Q: The target is a GAF domain-containing protein from Planktothricoides.

Target sequence: MQEITQVFSLILNLERASILFYNQNNSASFCANLYELTPNQHSQGYELSFSDYPKYFQALESEKCMVVYDAKQDPKTTEFTETYLTPLLISSMLDVPIHLKGEIKGVICI

Starting minibinder: SALSILRRIKKFVKKNGRDVDSVISLTKKLMKEDKDLSEMDMIILIGFMKTAAAINGKLDDYDFNFN

This is the structural model for those sequences.
Amino acid sequence: MQEITQVFSLILNLERASILFYNQNNSASFCANLYELTPNQHSQGYELSFSDYPKYFQALESEKCMVVYDAKQDPKTTEFTETYLTPLLISSMLDVPIHLKGEIKGVICI
Amino acid sequence: SALSILRRIKKFVKKNGRDVDSVISLTKKLMKEDKDLSEMDMIILIGFMKTAAAINGKLDDYDFNFN
């Protein structure tokens, strides 16, 4: 998985790339890997419960692509501020839900 | 595997540039040629193509339904 997120970043010229996979019950997602281009760092092994981030995961069900200009202020993503946005110096988000056979199976986060 | 396909896309982009239509078309072609793609491989590759389209403002120009 580490090589996959790094190759995403290299092909698409992204400063960061991560993939979240939905569990079988669609109640949580698992971050398989997060790659950051500038520090050349990988992170992995954390889980996001849908009940802890309901606005974010609900929005993913209704949007082809979630574009968030000011992620610290947007109600869909503000709950990520202390654990994700501030530590990684993230101000905006582009999150792409992945459907297979009509169901959301994961999310690409950049 | 998704990784083998992405490595071929990387080589293509280095040689021919990062044209979103070409990248998506080649990815779809290689997915059809690989008979052993797992569900995880499919999720990864669909995510890759959707992300490429999204960052270029062309998400509505492509169909990503794989059944």

All structures and changes in binding here are predictions, not measurements.

What does K10L/F12Y/M40R do in the first round? The binder's K10 touches target I11, M40 meets target F21, and F12 has no steady partner.

A: It brings a predicted gain and becomes the running best. The new leucine touches target L10 and I11, R40 still meets F21, and Y12 stays unengaged. Leucine plausibly suits that hydrophobic patch better than lysine, though the credit cannot be divided among the mutations.

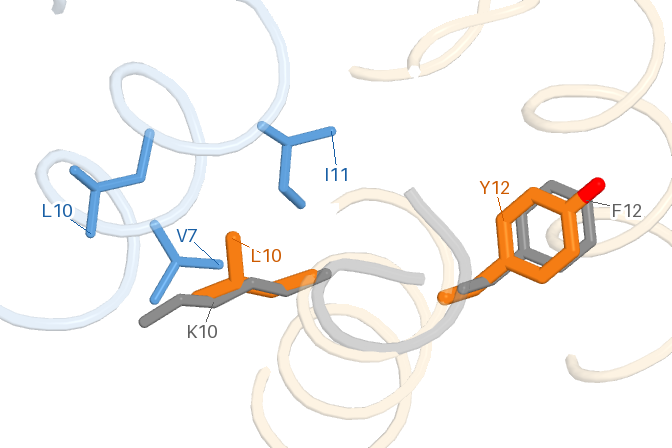
K10L and F12Y with target V7, L10 and I11; old side chains are gray, new ones orange and target residues blue. Each close-up shows one of several predicted models, with close polar atoms joined by dashes; a bond that most other predictions lack is treated as absent in the text.

Q: Next is L6F/M42I/F48Y. Binder L6 touches target F8 and I11, M42 touches target L100, and F48 lies against target F8, I11 and L12.

A: The modelled interface deteriorates, so the running best stands. F6 adds target I4 and V7, I42 only grazes L100, and Y48 keeps the same partners. Extra bulk or a hydroxyl among hydrophobic groups could be responsible.

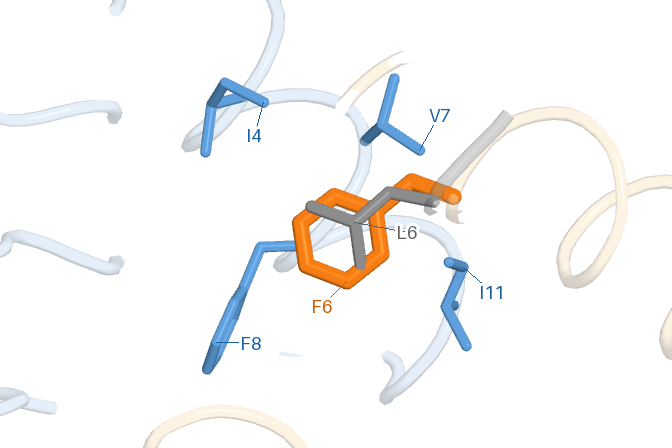
L6F with target I4, V7, F8 and I11.

Q: And R18G/I43V/A54K? Binder R18 hydrogen-bonds to the backbone of target L10 and I11, I43 rests on target F21, I98 and K105, and A54 brushes target C65 and V96.

A: The set is predicted to be tolerated but is not kept. G18 loses its hold, V43 adds target L100, and K54 reaches target C65 and L94. Gains and losses may cancel.

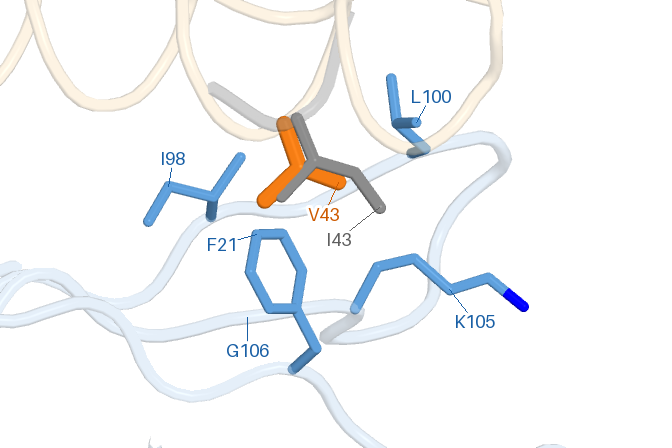
I43V with target F21, I98, L100, K105 and G106.

Q: What about A52M, where the binder's alanine touches target L12?

A: Predicted binding hardly changes, and alanine stays. The longer methionine finds no partner beyond L12, so it seems to have little to add.

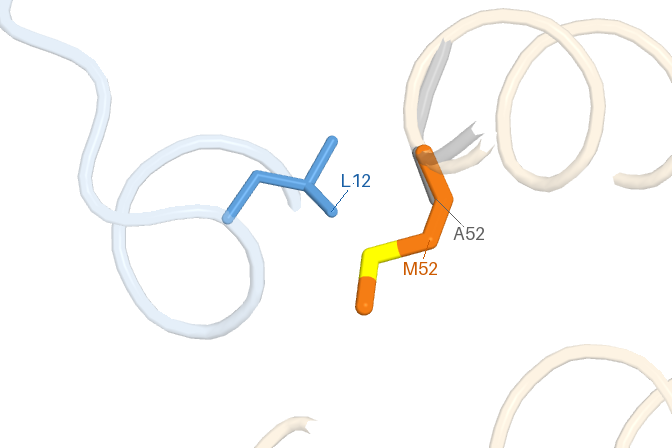
A52M with target L12.

Q: R7W replaces an arginine in the binder's first helix that forms a salt bridge with target E3. How does it fare?

A: It is predicted to be neutral and is left behind. W7 lies against target V7, and that nonpolar contact may offset the lost charge pair.

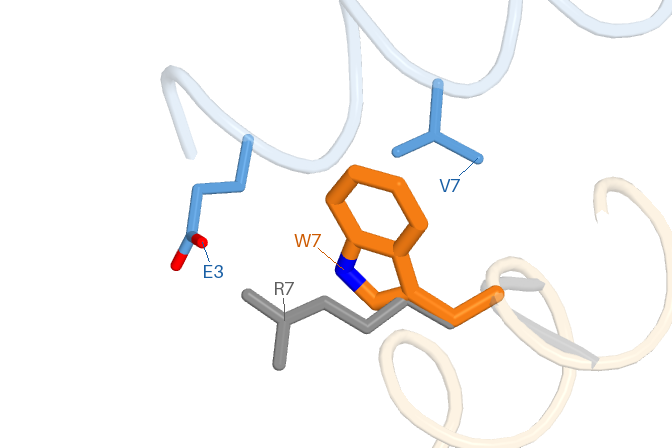
R7W with target E3 and V7.

Q: What happens with L10V/R18A/F48R? Binder L10 touches target L10 and I11, R18 bonds to their backbone, and F48 covers target F8, I11 and L12.

A: The predicted loss is large, and the set is discarded. The binder cannot be placed reliably, so its contacts are unknown. Putting a charge against a hydrophobic surface at 48 is a plausible cause, but the other mutations also trim interface side chains.

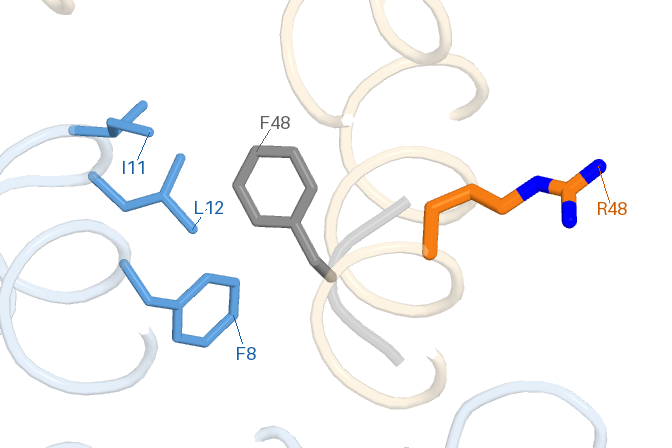
F48R with target F8, I11 and L12.

Q: F66Y sits in the binder's tail, where F66 makes a backbone-to-backbone hydrogen bond with target K101. What follows?

A: This is a better predicted binder and the new running best. Y66 keeps that bond and gains no steady partner, so the contacts do not explain the improvement.

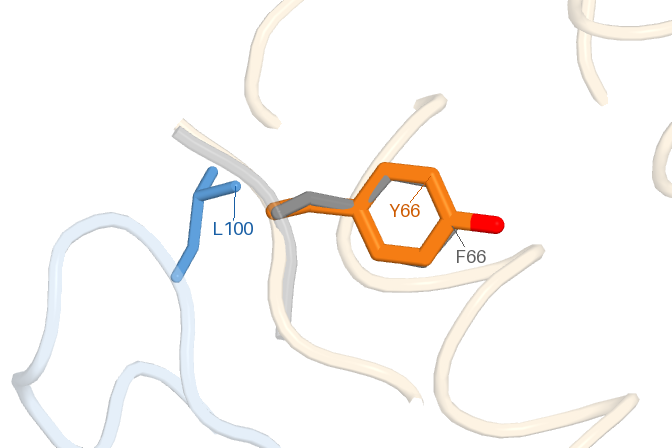
F66Y with target L100.

Q: How does I46Y do? This isoleucine, in the binder's third helix, rests on target I98.

A: It is predicted to destabilize the complex, so isoleucine remains. Y46 leaves I98 for target L100, while binder E39 loses L100. The ring probably cannot settle where isoleucine fits.

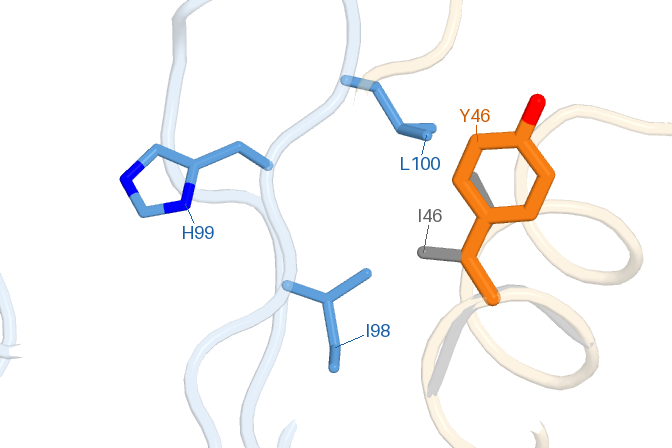
I46Y with target I98, H99 and L100.

Q: And I43Y, one helical turn away, where the binder touches target F21, I98 and K105?

A: That gives a poorer predicted binder and is dropped. Y43 adds target I19 and G106 and hydrogen-bonds to the backbone of target L20 and V107, but binder I44 loses F21. The larger residue may disturb neighboring packing more than its new bonds repay.

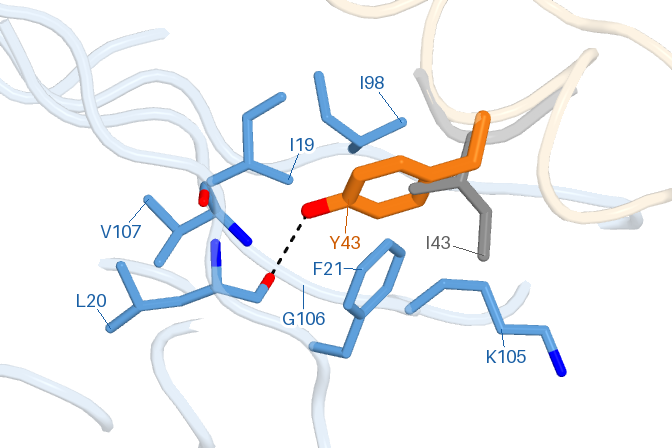
I43Y with target I19, L20, F21, I98, K105, G106 and V107.

Q: The next round tries E39D/R40Q/F48H. Binder E39 touches target L100, R40 meets target F21, and F48 covers target F8, I11 and L12.

A: The modelled interface holds level, and the running best is unchanged. All three positions keep their partners, and D39 adds a salt bridge with target K101. That might compensate for a more polar ring at 48.

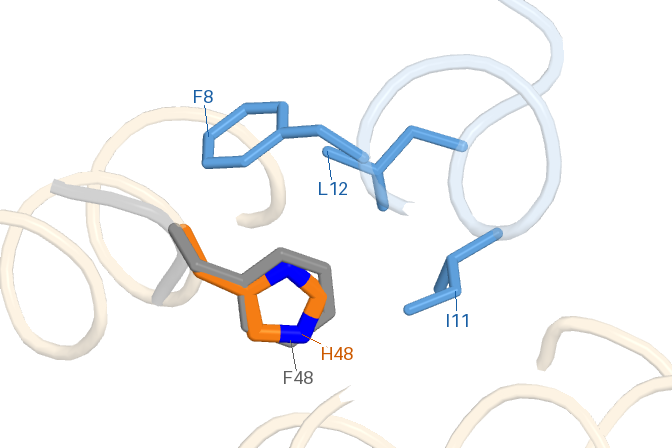
F48H with target F8, I11 and L12.

Q: What does F48L do alone, at that same patch of target F8, I11 and L12?

A: It is predicted to be advantageous and joins the running best. L48 keeps all three partners, while binder R18 gains target L12 and N13, and other contacts shift. A compact aliphatic side chain probably lets the surfaces nest better than a ring does.

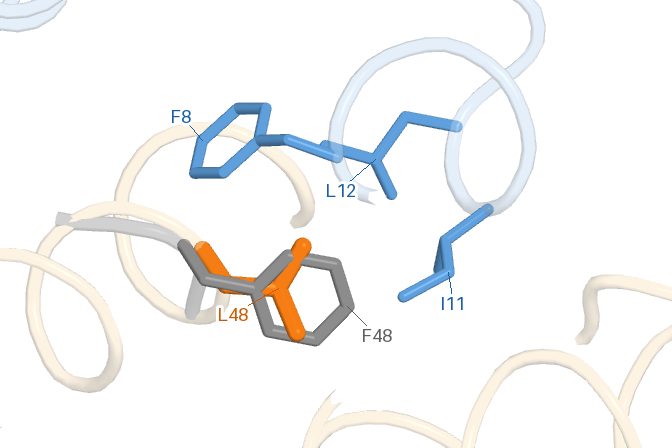
F48L with target F8, I11 and L12.

Q: What about I9M/I46L/G47S? Binder I9 touches target I11, I46 touches target I98, and G47 just skims target F8, I98 and I108.

A: The combination is predicted to be severely damaging and is rejected. M9 and L46 have no steady partners, while S47 presses against I98 and I108. Serine may wedge the helix away where glycine allows a close approach, though no mutation is isolated.

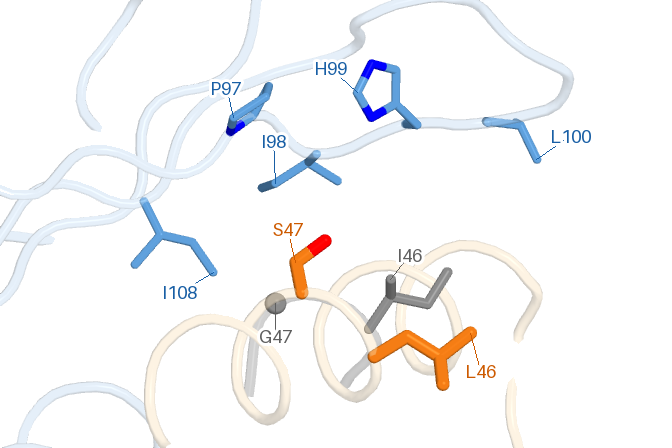
G47S and I46L with target P97, I98, H99, L100 and I108.

Q: D60N changes a binder loop residue that forms a salt bridge with target K64. What is the result?

A: There is no clear predicted gain or loss, and aspartate stays. N60 hydrogen-bonds to K64, which suggests a neutral polar partner is enough.

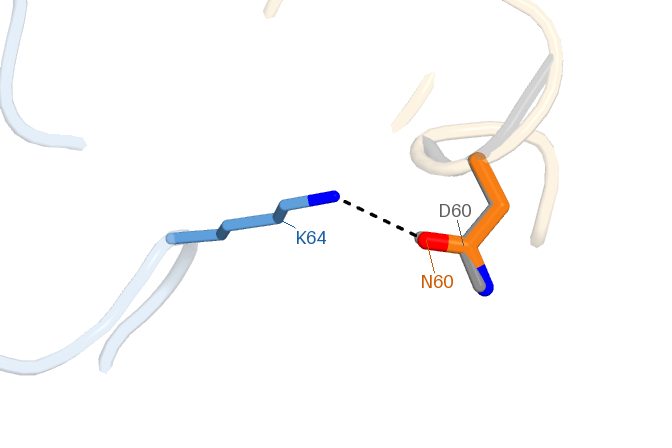
D60N with target K64.

Q: And R40E, which reverses the charge of a binder residue lying against target F21?

A: The reversal is predicted to be tolerated, though it is not adopted. E40 still touches F21, as methionine, arginine and glutamine do, so the contact probably relies on the side chain's carbon stem.

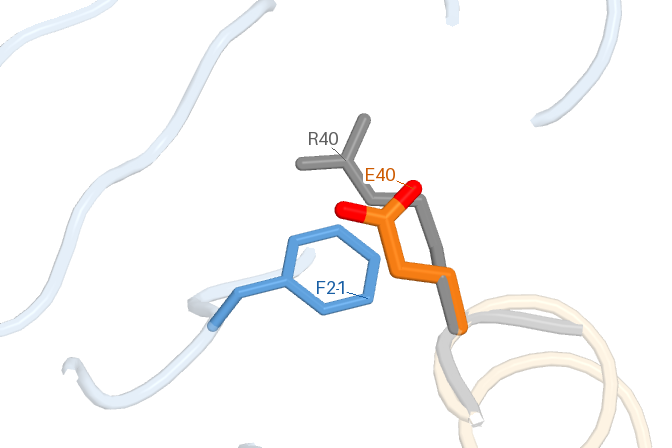
R40E with target F21.

Q: How does L48Y fare, with the binder's leucine sitting on target F8, I11 and L12?

A: It brings a predicted loss, so leucine is retained. Y48 has the same partners, but binder R18 loses target L12 and N13. This supports the idea that a bulky ring fits less well here.

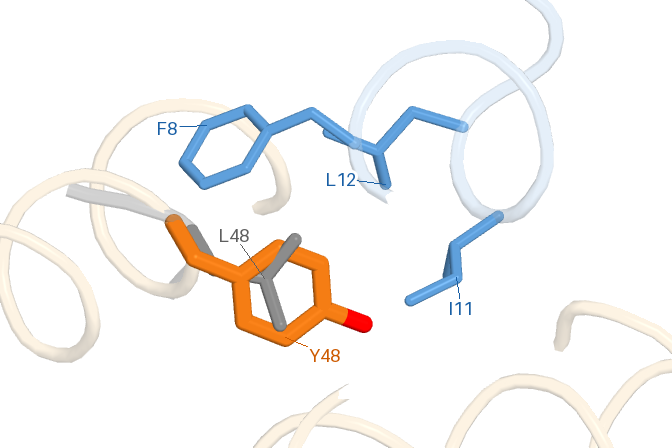
L48Y with target F8, I11 and L12.

Q: What about V23I, in the binder's second helix, where valine only brushes target I11?

A: Predicted binding is about the same, and valine stays. I23 grazes target I11 and L12, probably too lightly to matter.

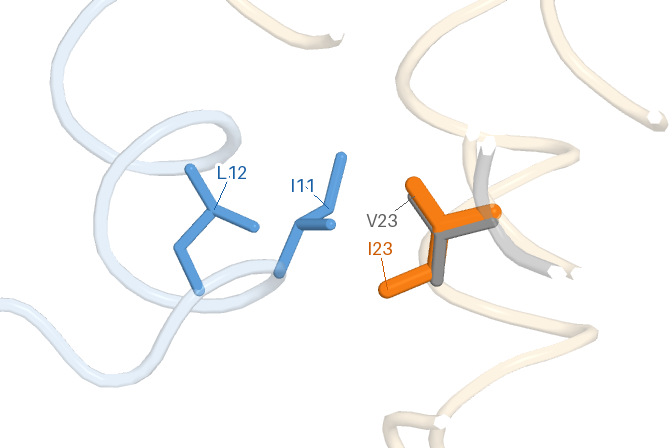
V23I with target I11 and L12.

Q: Which design is best overall?

A: The one carrying K10L/F12Y/M40R/F48L/F66Y. It is a far better predicted binder than the start, with a confidently modelled interface.

Its sequence: SALSILRRILKYVKKNGRDVDSVISLTKKLMKEDKDLSERDMIILIGLMKTAAAINGKLDDYDFNYN

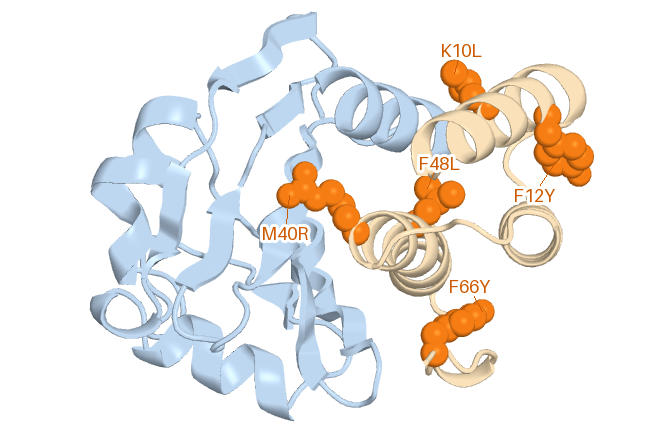
The final complex, with the target pale blue, the binder pale orange and side chains that differ from the start as orange spheres.

Q: What does this target want from a binder?

A: The predictions favor medium-sized aliphatic side chains on two hydrophobic surfaces. The target's helical face, including I4, V7, F8, I11 and L12, is met by binder L6, I9, L10 and L48, with the clearest evidence for leucine at 48. Target strand residues F21 and I98 are met by binder I43, I44 and I46, and keeping the neighboring G47 seems prudent.

Around this core, binder R18 and K50 hydrogen-bond to the target's backbone, and tyrosine is preferred to phenylalanine at binder position 66 for unclear reasons. Binder positions 7, 40 and 60 look permissive, and either salt bridge, to target E3 or K64, can be traded away with little predicted change.

The predictions argue against tyrosine at binder positions 43, 46 and 48 and, less certainly, against a charge at 48. Added contacts appear to help only when the existing packing can accommodate them.